Designing a minibinder against Roseibium GrpE

A tyrosine sits near the middle of this site on GrpE, a nucleotide exchange factor from Roseibium, surrounded by a helical surface of leucines, other aromatic rings and scattered charges. The starting design is a 64-residue minibinder that lays two helices against it.

Target sequence, possibly a single domain of the protein: MTEAEFATDLAGLFVDYWKLARGSARAADLLQEADSKRLLSQVKYATRQLNEYAERYGFRIVEFDGLAFEPGMAASADNADDFEDEELLVVTRTIEPAIVYDMRVIRTGRVVVAHKNS

Starting binder sequence: MKKEKFSSSLSDSEKESILKDLAALAPKFPRLFSKYFGGDGEFSKLIESFFKFFLKILDIIFKN

Folding the sequences together gives this model.
């Protein structure tokens, strides 16, 4: 297995793990207090593990929530067709993080955007 | 400030969405373990960490 193939496989795993953690955190707010606390504790532990493994292998997992959406950002907007090119946009939600390895974006993120004052 | 605490029941729509996400992940674990069986180090530990988290979510959300 080449380094590039290894990095691609690992990036996919980081994204899947990240999405499960993010989705679980959102679900926790709808649970009874005891179950919510249990789930959030597991999300925190999983997120810590994920970040430690990413750092150890030289990966960065990049989120975009709340950032201005600018040209050259390592993410595509799922709802880009709703806007014109000159509009000032912010990221309201990261759907998939970007993955950086060896100072290069090896997987672009996916985001949802809105007008800066929406 | 008082906040209402909902029961553990998610709406049917929310449960269905979570189930679809989990169902998409479930077949990946046998493939990941099979591909890296007998390997060592951080990759196997990462896959195990992910699988344990997946199982814990199932336990908390769908089992009582």
């Amino acid at each position: 297995m080449t380094e590039a193939e290894f990095a691609t496989d690992l990036a996919g795993l980081f994204v899947d793990y990240w999405k499960l953690a993010r989705g679980s955190a959102r679900a926790a707010d709808l649970l009874q207090e005891a179950d919510s606390k249990r789930l959030l504790s597991q999300v925190k532990y999983a997120t810590r593990q994920l970040n430690e493994y990413a750092e150890r292998y030289g990966f960065r997992i990049v989120e975009f929530d709340g950032l201005a959406f600018e040209p050259g950002m390592a993410a595509s907007a799922d709802n880009a067709d709703d806007f014109e090119d000159e509009e000032l946009l912010v990221v309201t939600r990261t759907i998939e993080p970007a993955i950086v390895y060896d100072m290069r974006v090896i997987r672009t993120g996916r985001v949802v955007v809105a007008h800066k004052n929406s | 400030m008082k906040k209402e605490k909902f029961s553990s029941s998610l709406s049917d729509s929310e449960k269905e969405s979570i189930l679809k996400d989990l169902a998409a992940l479930a077949p990946k674990f046998p493939r990941l373990f099979s591909k890296y069986f007998g390997g060592d180090g951080e990759f196997s530990k990462l896959i195990e960490s992910f699988f344990k988290f997946f199982l814990k979510i199932l336990d908390i959300i769908f089992k009582n």

Every structure and outcome here comes from computation, and none has been measured in an assay. Each candidate is made from the best design so far, called the reference, and compared with it. Changes are always to the binder.

Candidate 1. L10→M/E42→R alters a loop leucine that rests on target L30, and a helix 2 glutamate that forms a salt bridge with target R56 and a backbone hydrogen bond with Y57. Honestly, the mutant looks like an improvement in the prediction, and it becomes the reference. M10 stays on L30, while R42 gives up both polar links and lies against target F6 and Y57. Arginine's long side chain may suit these rings, though either change could supply the gain.

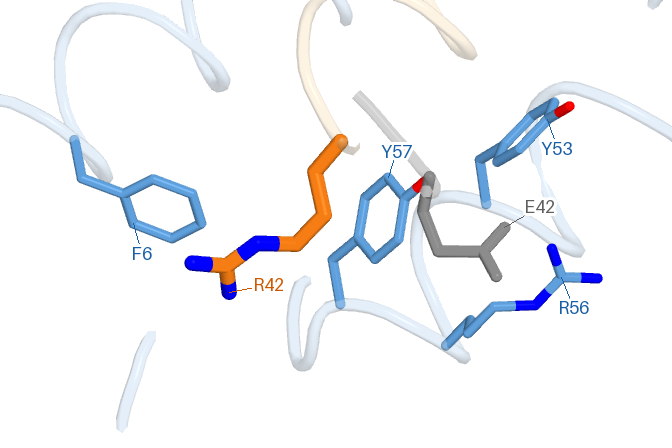
Binder E42→R beside target F6, Y53, R56 and Y57, with the old side chain gray, the new one orange and target residues blue. Only one of the repeated predictions is pictured each time, with dashes for its possible hydrogen bonds; some don't hold up in repeat predictions, and the text doesn't count them.

Candidate 2. F43→P/F53→S replaces two rings of helix 2. F43 touches target M1, F6, D9, L10 and L13, and F53 sits among target Y17, L20, A21, Q42, V43 and A46. When the pair is modeled, the complex is greatly destabilized, and the reference stays. The binder cannot be placed reliably, so there are no new contacts to read. Losing two well-packed rings is the likely cause, and proline may also disturb the helix.

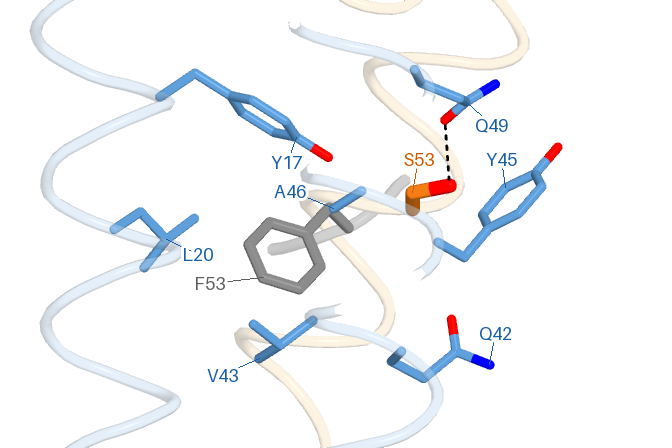
Binder F53→S among target residues including Y17, L20, Q42, V43 and A46.

Candidate 3. F50→L/K56→E changes a ring lying on target D16, Y17 and L20, and a lysine against target Q42. The pair renders the binder less potent in predicted binding and is dropped. E56 keeps Q42 and adds a salt bridge to target R38, but L50 reaches only Y17. Binder Y36 also loses its hydrogen bond to target D9. The new charge pair apparently does not make up for these losses.

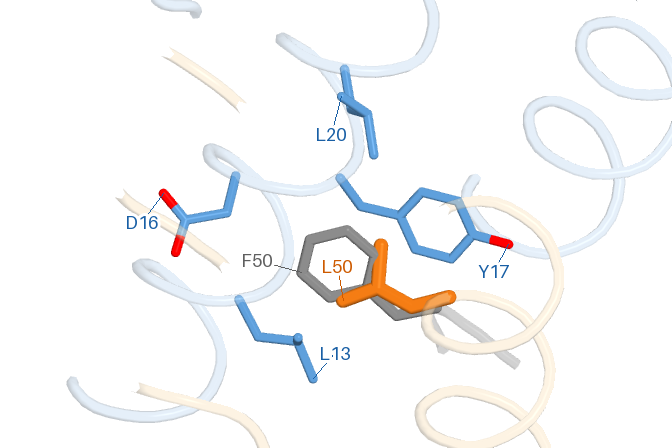
Binder F50→L beside target L13, D16, Y17 and L20.

Candidate 4. F50→V/F54→Y changes two rings that share target L20, with F50 also on D16 and Y17. Of note, this pair sharply weakens predicted affinity, so the reference holds. V50 meets target L13 and Y17, and Y54 only grazes L20. A plausible reading is that L20 loses hydrophobic cover from both positions. Valine is also a poor helix former.

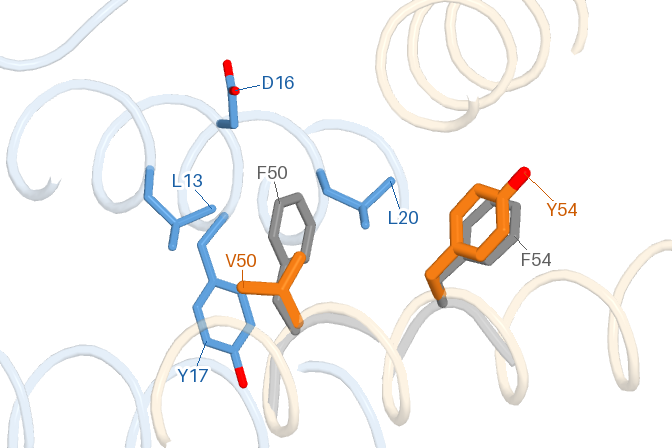
Binder F50→V/F54→Y with target L13, D16, Y17 and L20.

Candidate 5. R42→E/I47→F restores glutamate where arginine lies on target F6 and Y57, and enlarges an isoleucine touching target L13. Computed affinity after these changes stands far below that of the reference, and neither is kept. E42 regains the salt bridge to target R56 and hydrogen bonds to Y57 but leaves F6, while F47 hardly reaches L13. The polar links seem to be worth less than the packing surrendered.

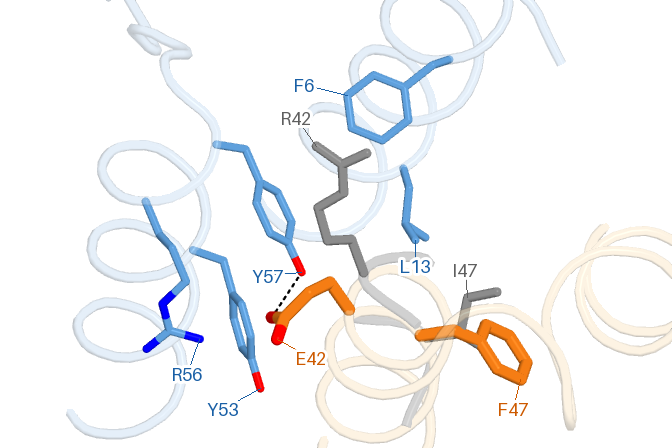
Binder R42→E/I47→F with target F6, L13, Y53, R56 and Y57.

Candidate 6. L25→M/K45→A changes a helix 1 leucine on target L20 and a helix 2 lysine on target Y53. On this prediction, the pair would make binding about the same, and the reference is retained. M25 still touches L20, and A45 still touches Y53. This suggests that methionine can stand in for the leucine and that the lysine's charge adds little.

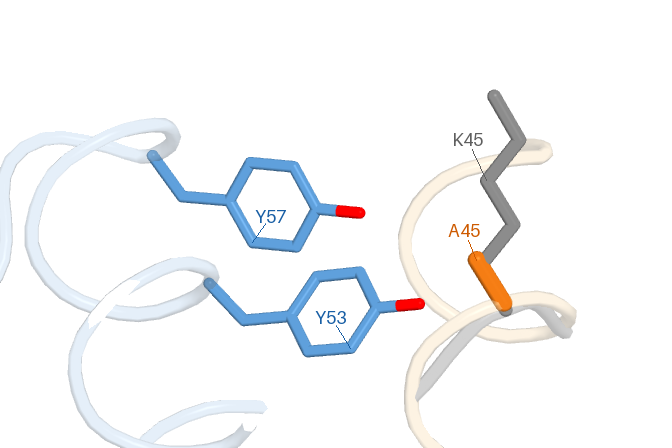
Binder K45→A next to target Y53 and Y57.

Candidate 7. S7→R/D21→M alters a loop serine whose backbone hydrogen bonds to that of target L30, and a helix 1 aspartate with no steady target contact. In the model, this mutant looks like a step forward, and it becomes the reference. R7 keeps the backbone bond and adds packing against target L30 and L31. M21 reaches target K19, L20 and G23. Methionine probably suits this largely nonpolar patch better than a short carboxylate does, but the two contributions cannot be separated.

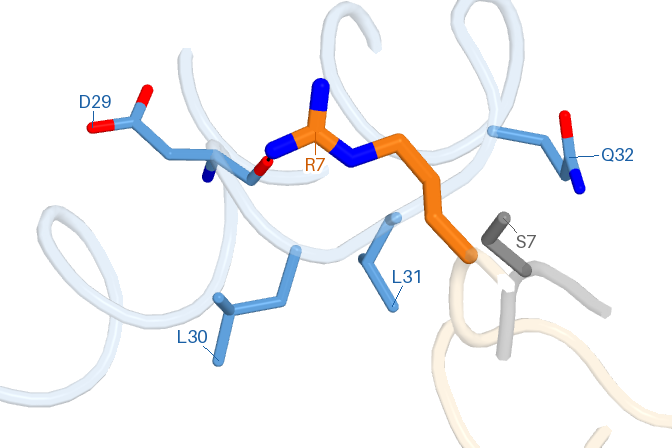
Binder S7→R alongside target D29, L30, L31 and Q32.

Candidate 8. R42→A/K56→Y shortens the arginine on target F6 and Y57, and puts a ring in place of the lysine on target Q42. Once modeled, the complex is strongly destabilized, so both changes are discarded. A42 contacts Y57 but not F6, and Y56 touches target L39 as well as Q42. Binder K5 loses its backbone bond to target Q32 and its salt bridge to D35. The cost may lie in the missing arginine, the disturbed loop, or both.

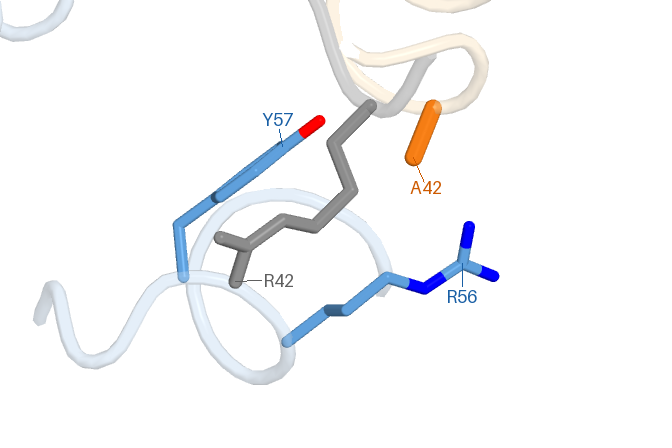
Binder R42→A near target R56 and Y57, with the old binder laid onto the new pose.

Candidate 9. F43→L/K56→I replaces the ring on target M1, F6, D9, L10 and L13, along with the lysine on target Q42. These changes render the binder less potent in the prediction, and the reference stands. L43 holds F6, L10 and L13 but misses M1 and D9, while I56 remains on Q42. Binder R7 also stops packing against target L30 and L31. Leucine may fill the space less fully than phenylalanine, although the isoleucine could share the blame.

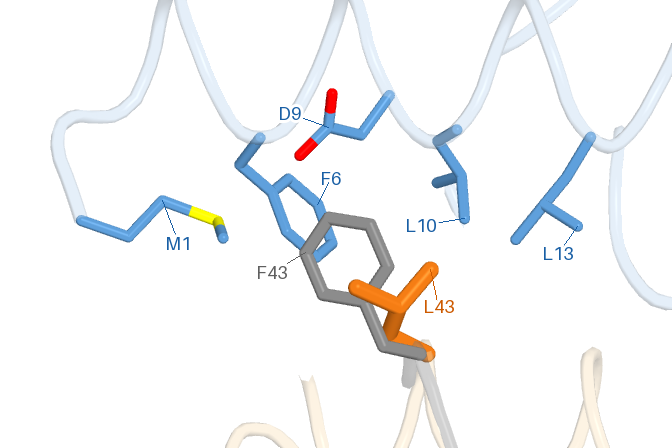
Binder F43→L with target M1, F6, D9, L10 and L13.

Candidate 10. S49→R/F50→T changes neighbors at the center of the site. S49 hydrogen bonds to target Y17 and Q49 and touches Y53, and F50 covers target D16, Y17 and L20. Of note, the pair greatly weakens computed affinity and is not carried forward. R49 retains only Y53, and T50 only Y17. Arginine is probably too long to reproduce the serine's hydrogen bonds, and threonine, like leucine and valine before it, fails to span the ring's footprint.

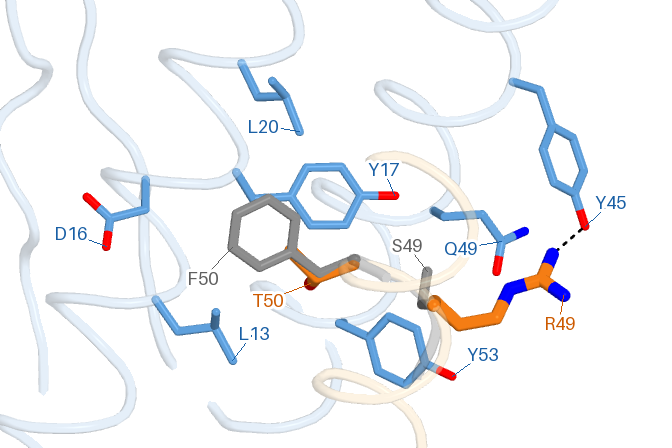
Binder S49→R/F50→T among target residues including D16, Y17, L20, Q49 and Y53.

Candidate 11. P27→A/L46→F replaces a helix 1 proline with no steady target contact, and a leucine among target L13, F14, Y17 and Y53. Predicted affinity after the changes stands above that of the reference, which this candidate replaces. The binder shifts on the target: F46 keeps F14, Y17 and Y53 and trades L13 for target L50. Binder M10 gains target A27 and L31, and binder L22 gains target L20. The larger ring may fit well among the target's aromatics. A27 has no steady contact either, but removing proline could make helix 1 more regular.

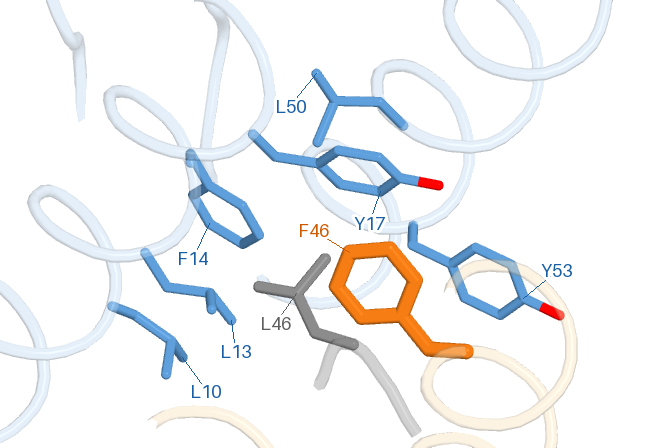
Binder L46→F with target L10, L13, F14, Y17, L50 and Y53.

Candidate 12. S8→T/I47→L alters a loop serine that brushes target L30 and L31, and an isoleucine that now has no steady target contact. On this prediction, the pair would make binding weaker, so it is set aside. Neither new residue touches the target consistently, and contacts elsewhere are both gained and lost. The contacts do not explain this result.

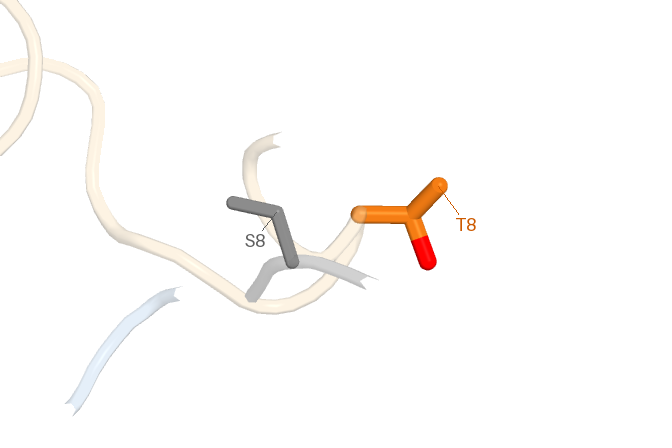
Binder S8→T with the old binder laid onto the new pose and no target residue close enough to draw.

Candidate 13. S49→K/F51→L changes a serine that now only skims target Y17, Q49 and Y53, and a ring without steady target contact. Frankly, the modeled mutant looks like a large step backward, and the reference is unchanged. No dependable binding arrangement emerges. Lysine may crowd a spot where the chains run close, as arginine may in candidate 10, or F51 may support the binder's own fold.

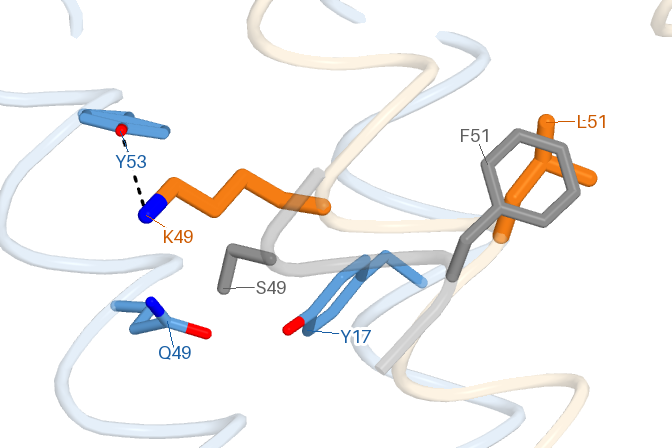
Binder S49→K/F51→L with target Y17, Q49 and Y53.

Candidate 14. S17→K/F43→L replaces a helix 1 serine with no steady target contact, and the ring that now lies on target L13 and Y57, with a backbone hydrogen bond to the latter. When these changes are modeled, the complex is markedly destabilized, and neither is adopted. K17 finds no steady partner, and the binder shifts so that L43 meets target M1, F6 and L10. The contacts that binder M10 and L22 gain in candidate 11 disappear. With candidate 9, this hints that phenylalanine at 43 helps seat the binder.

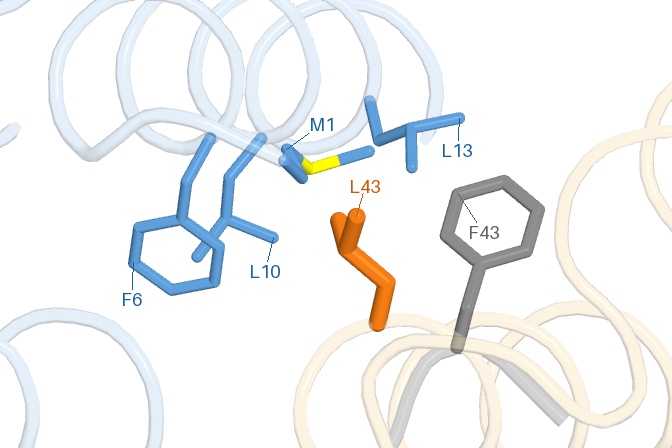
Binder F43→L near target M1, F6, L10 and L13, with the old binder laid onto the new pose.

Candidate 15. L25→S/F54→V changes a leucine now spanning target D16, Y17 and L20, and a ring no longer in steady contact with the target. The pair renders the binder far less potent in computed binding and is dropped. S25 merely grazes D16, as V54 does L20. Binder F29 loses target Y17, and binder F37 loses target F6 and L10. Since methionine is tolerated in candidate 6, position 25 probably needs nonpolar bulk, though shrinking F54 may also matter.

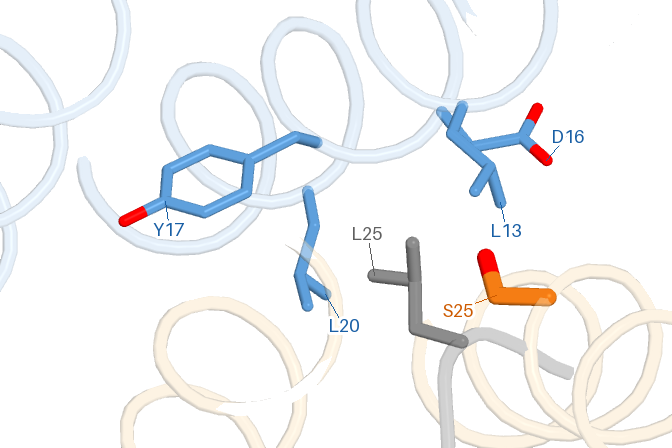
Binder L25→S beside target L13, D16, Y17 and L20.

Candidate 16. R42→D/S49→K changes two residues in light contact, the arginine with target Y53 and Y57 and the serine with target Y17, Q49 and Y53. Of note, predicted affinity weakens greatly, and the reference stays. D42 forms a salt bridge with target R56 and a hydrogen bond with Y57, and K49 leans on Y53. Binder M10 loses target A27 and L31, and binder M21 loses target L20. A long side chain at 49 may unseat the binder, and pairing with R56 again fails to rescue the candidate.

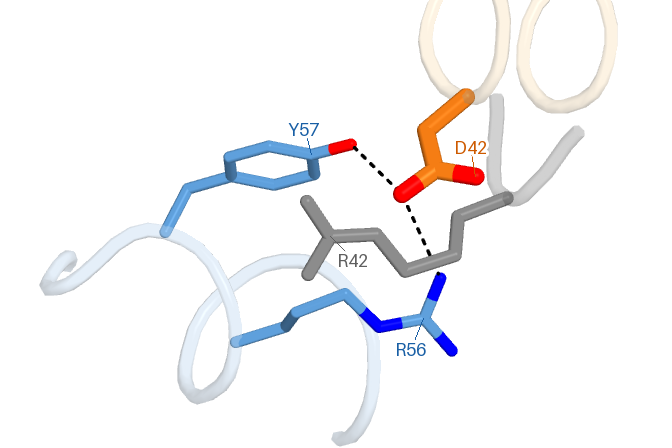
Binder R42→D next to target R56 and Y57.

The best design overall is candidate 11, which carries S7→R/L10→M/D21→M/P27→A/E42→R/L46→F. It is predicted to bind far better than the starting design, and its interface is modeled with confidence.

Final binder sequence: MKKEKFRSSMSDSEKESILKMLAALAAKFPRLFSKYFGGDGRFSKFIESFFKFFLKILDIIFKN

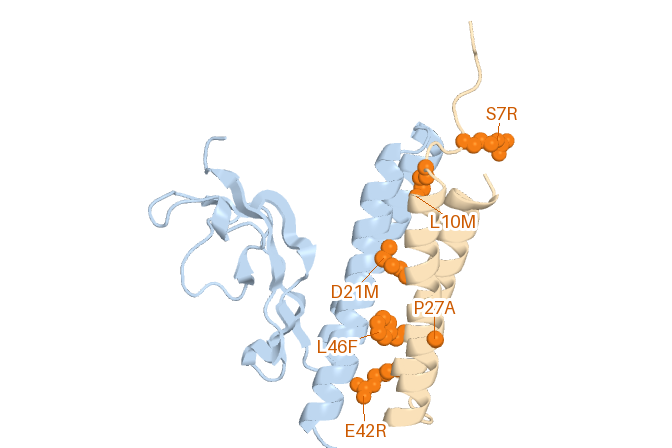
The whole final complex, with the target pale blue, the binder pale orange and side chains that differ from the start as orange spheres.

What the predictions favor against this target is broad nonpolar packing around its Y17, L13 and L20. Because every change comes paired with another, preferences at single positions are inferences. Binder helix 2 carries the core, with phenylalanine favored at 43, 46, 50 and 53. Helix 1 supports it with methionine at 21 and leucine or methionine at 25, and the best design has alanine in place of proline at 27. In the binder's loop, M10 covers target A27, L30 and L31. Arginines at binder 7 and 42 arrive with predicted gains, although neither is prominent in the final interface. Salt bridges flank the core, joining binder K28 to target D16, binder K35 to target E5 and D9, and binder D59 to target R38, but no candidate changes those residues.

The predictions disfavor smaller side chains at binder 43, 50 and 53, a small polar residue at 25, and a long cation in place of serine at 49. They also give no support to adding an acid at binder 42 or 56 to pair with target R56 or R38. Those salt bridges form in the models, yet each candidate that adds one is predicted to bind more weakly.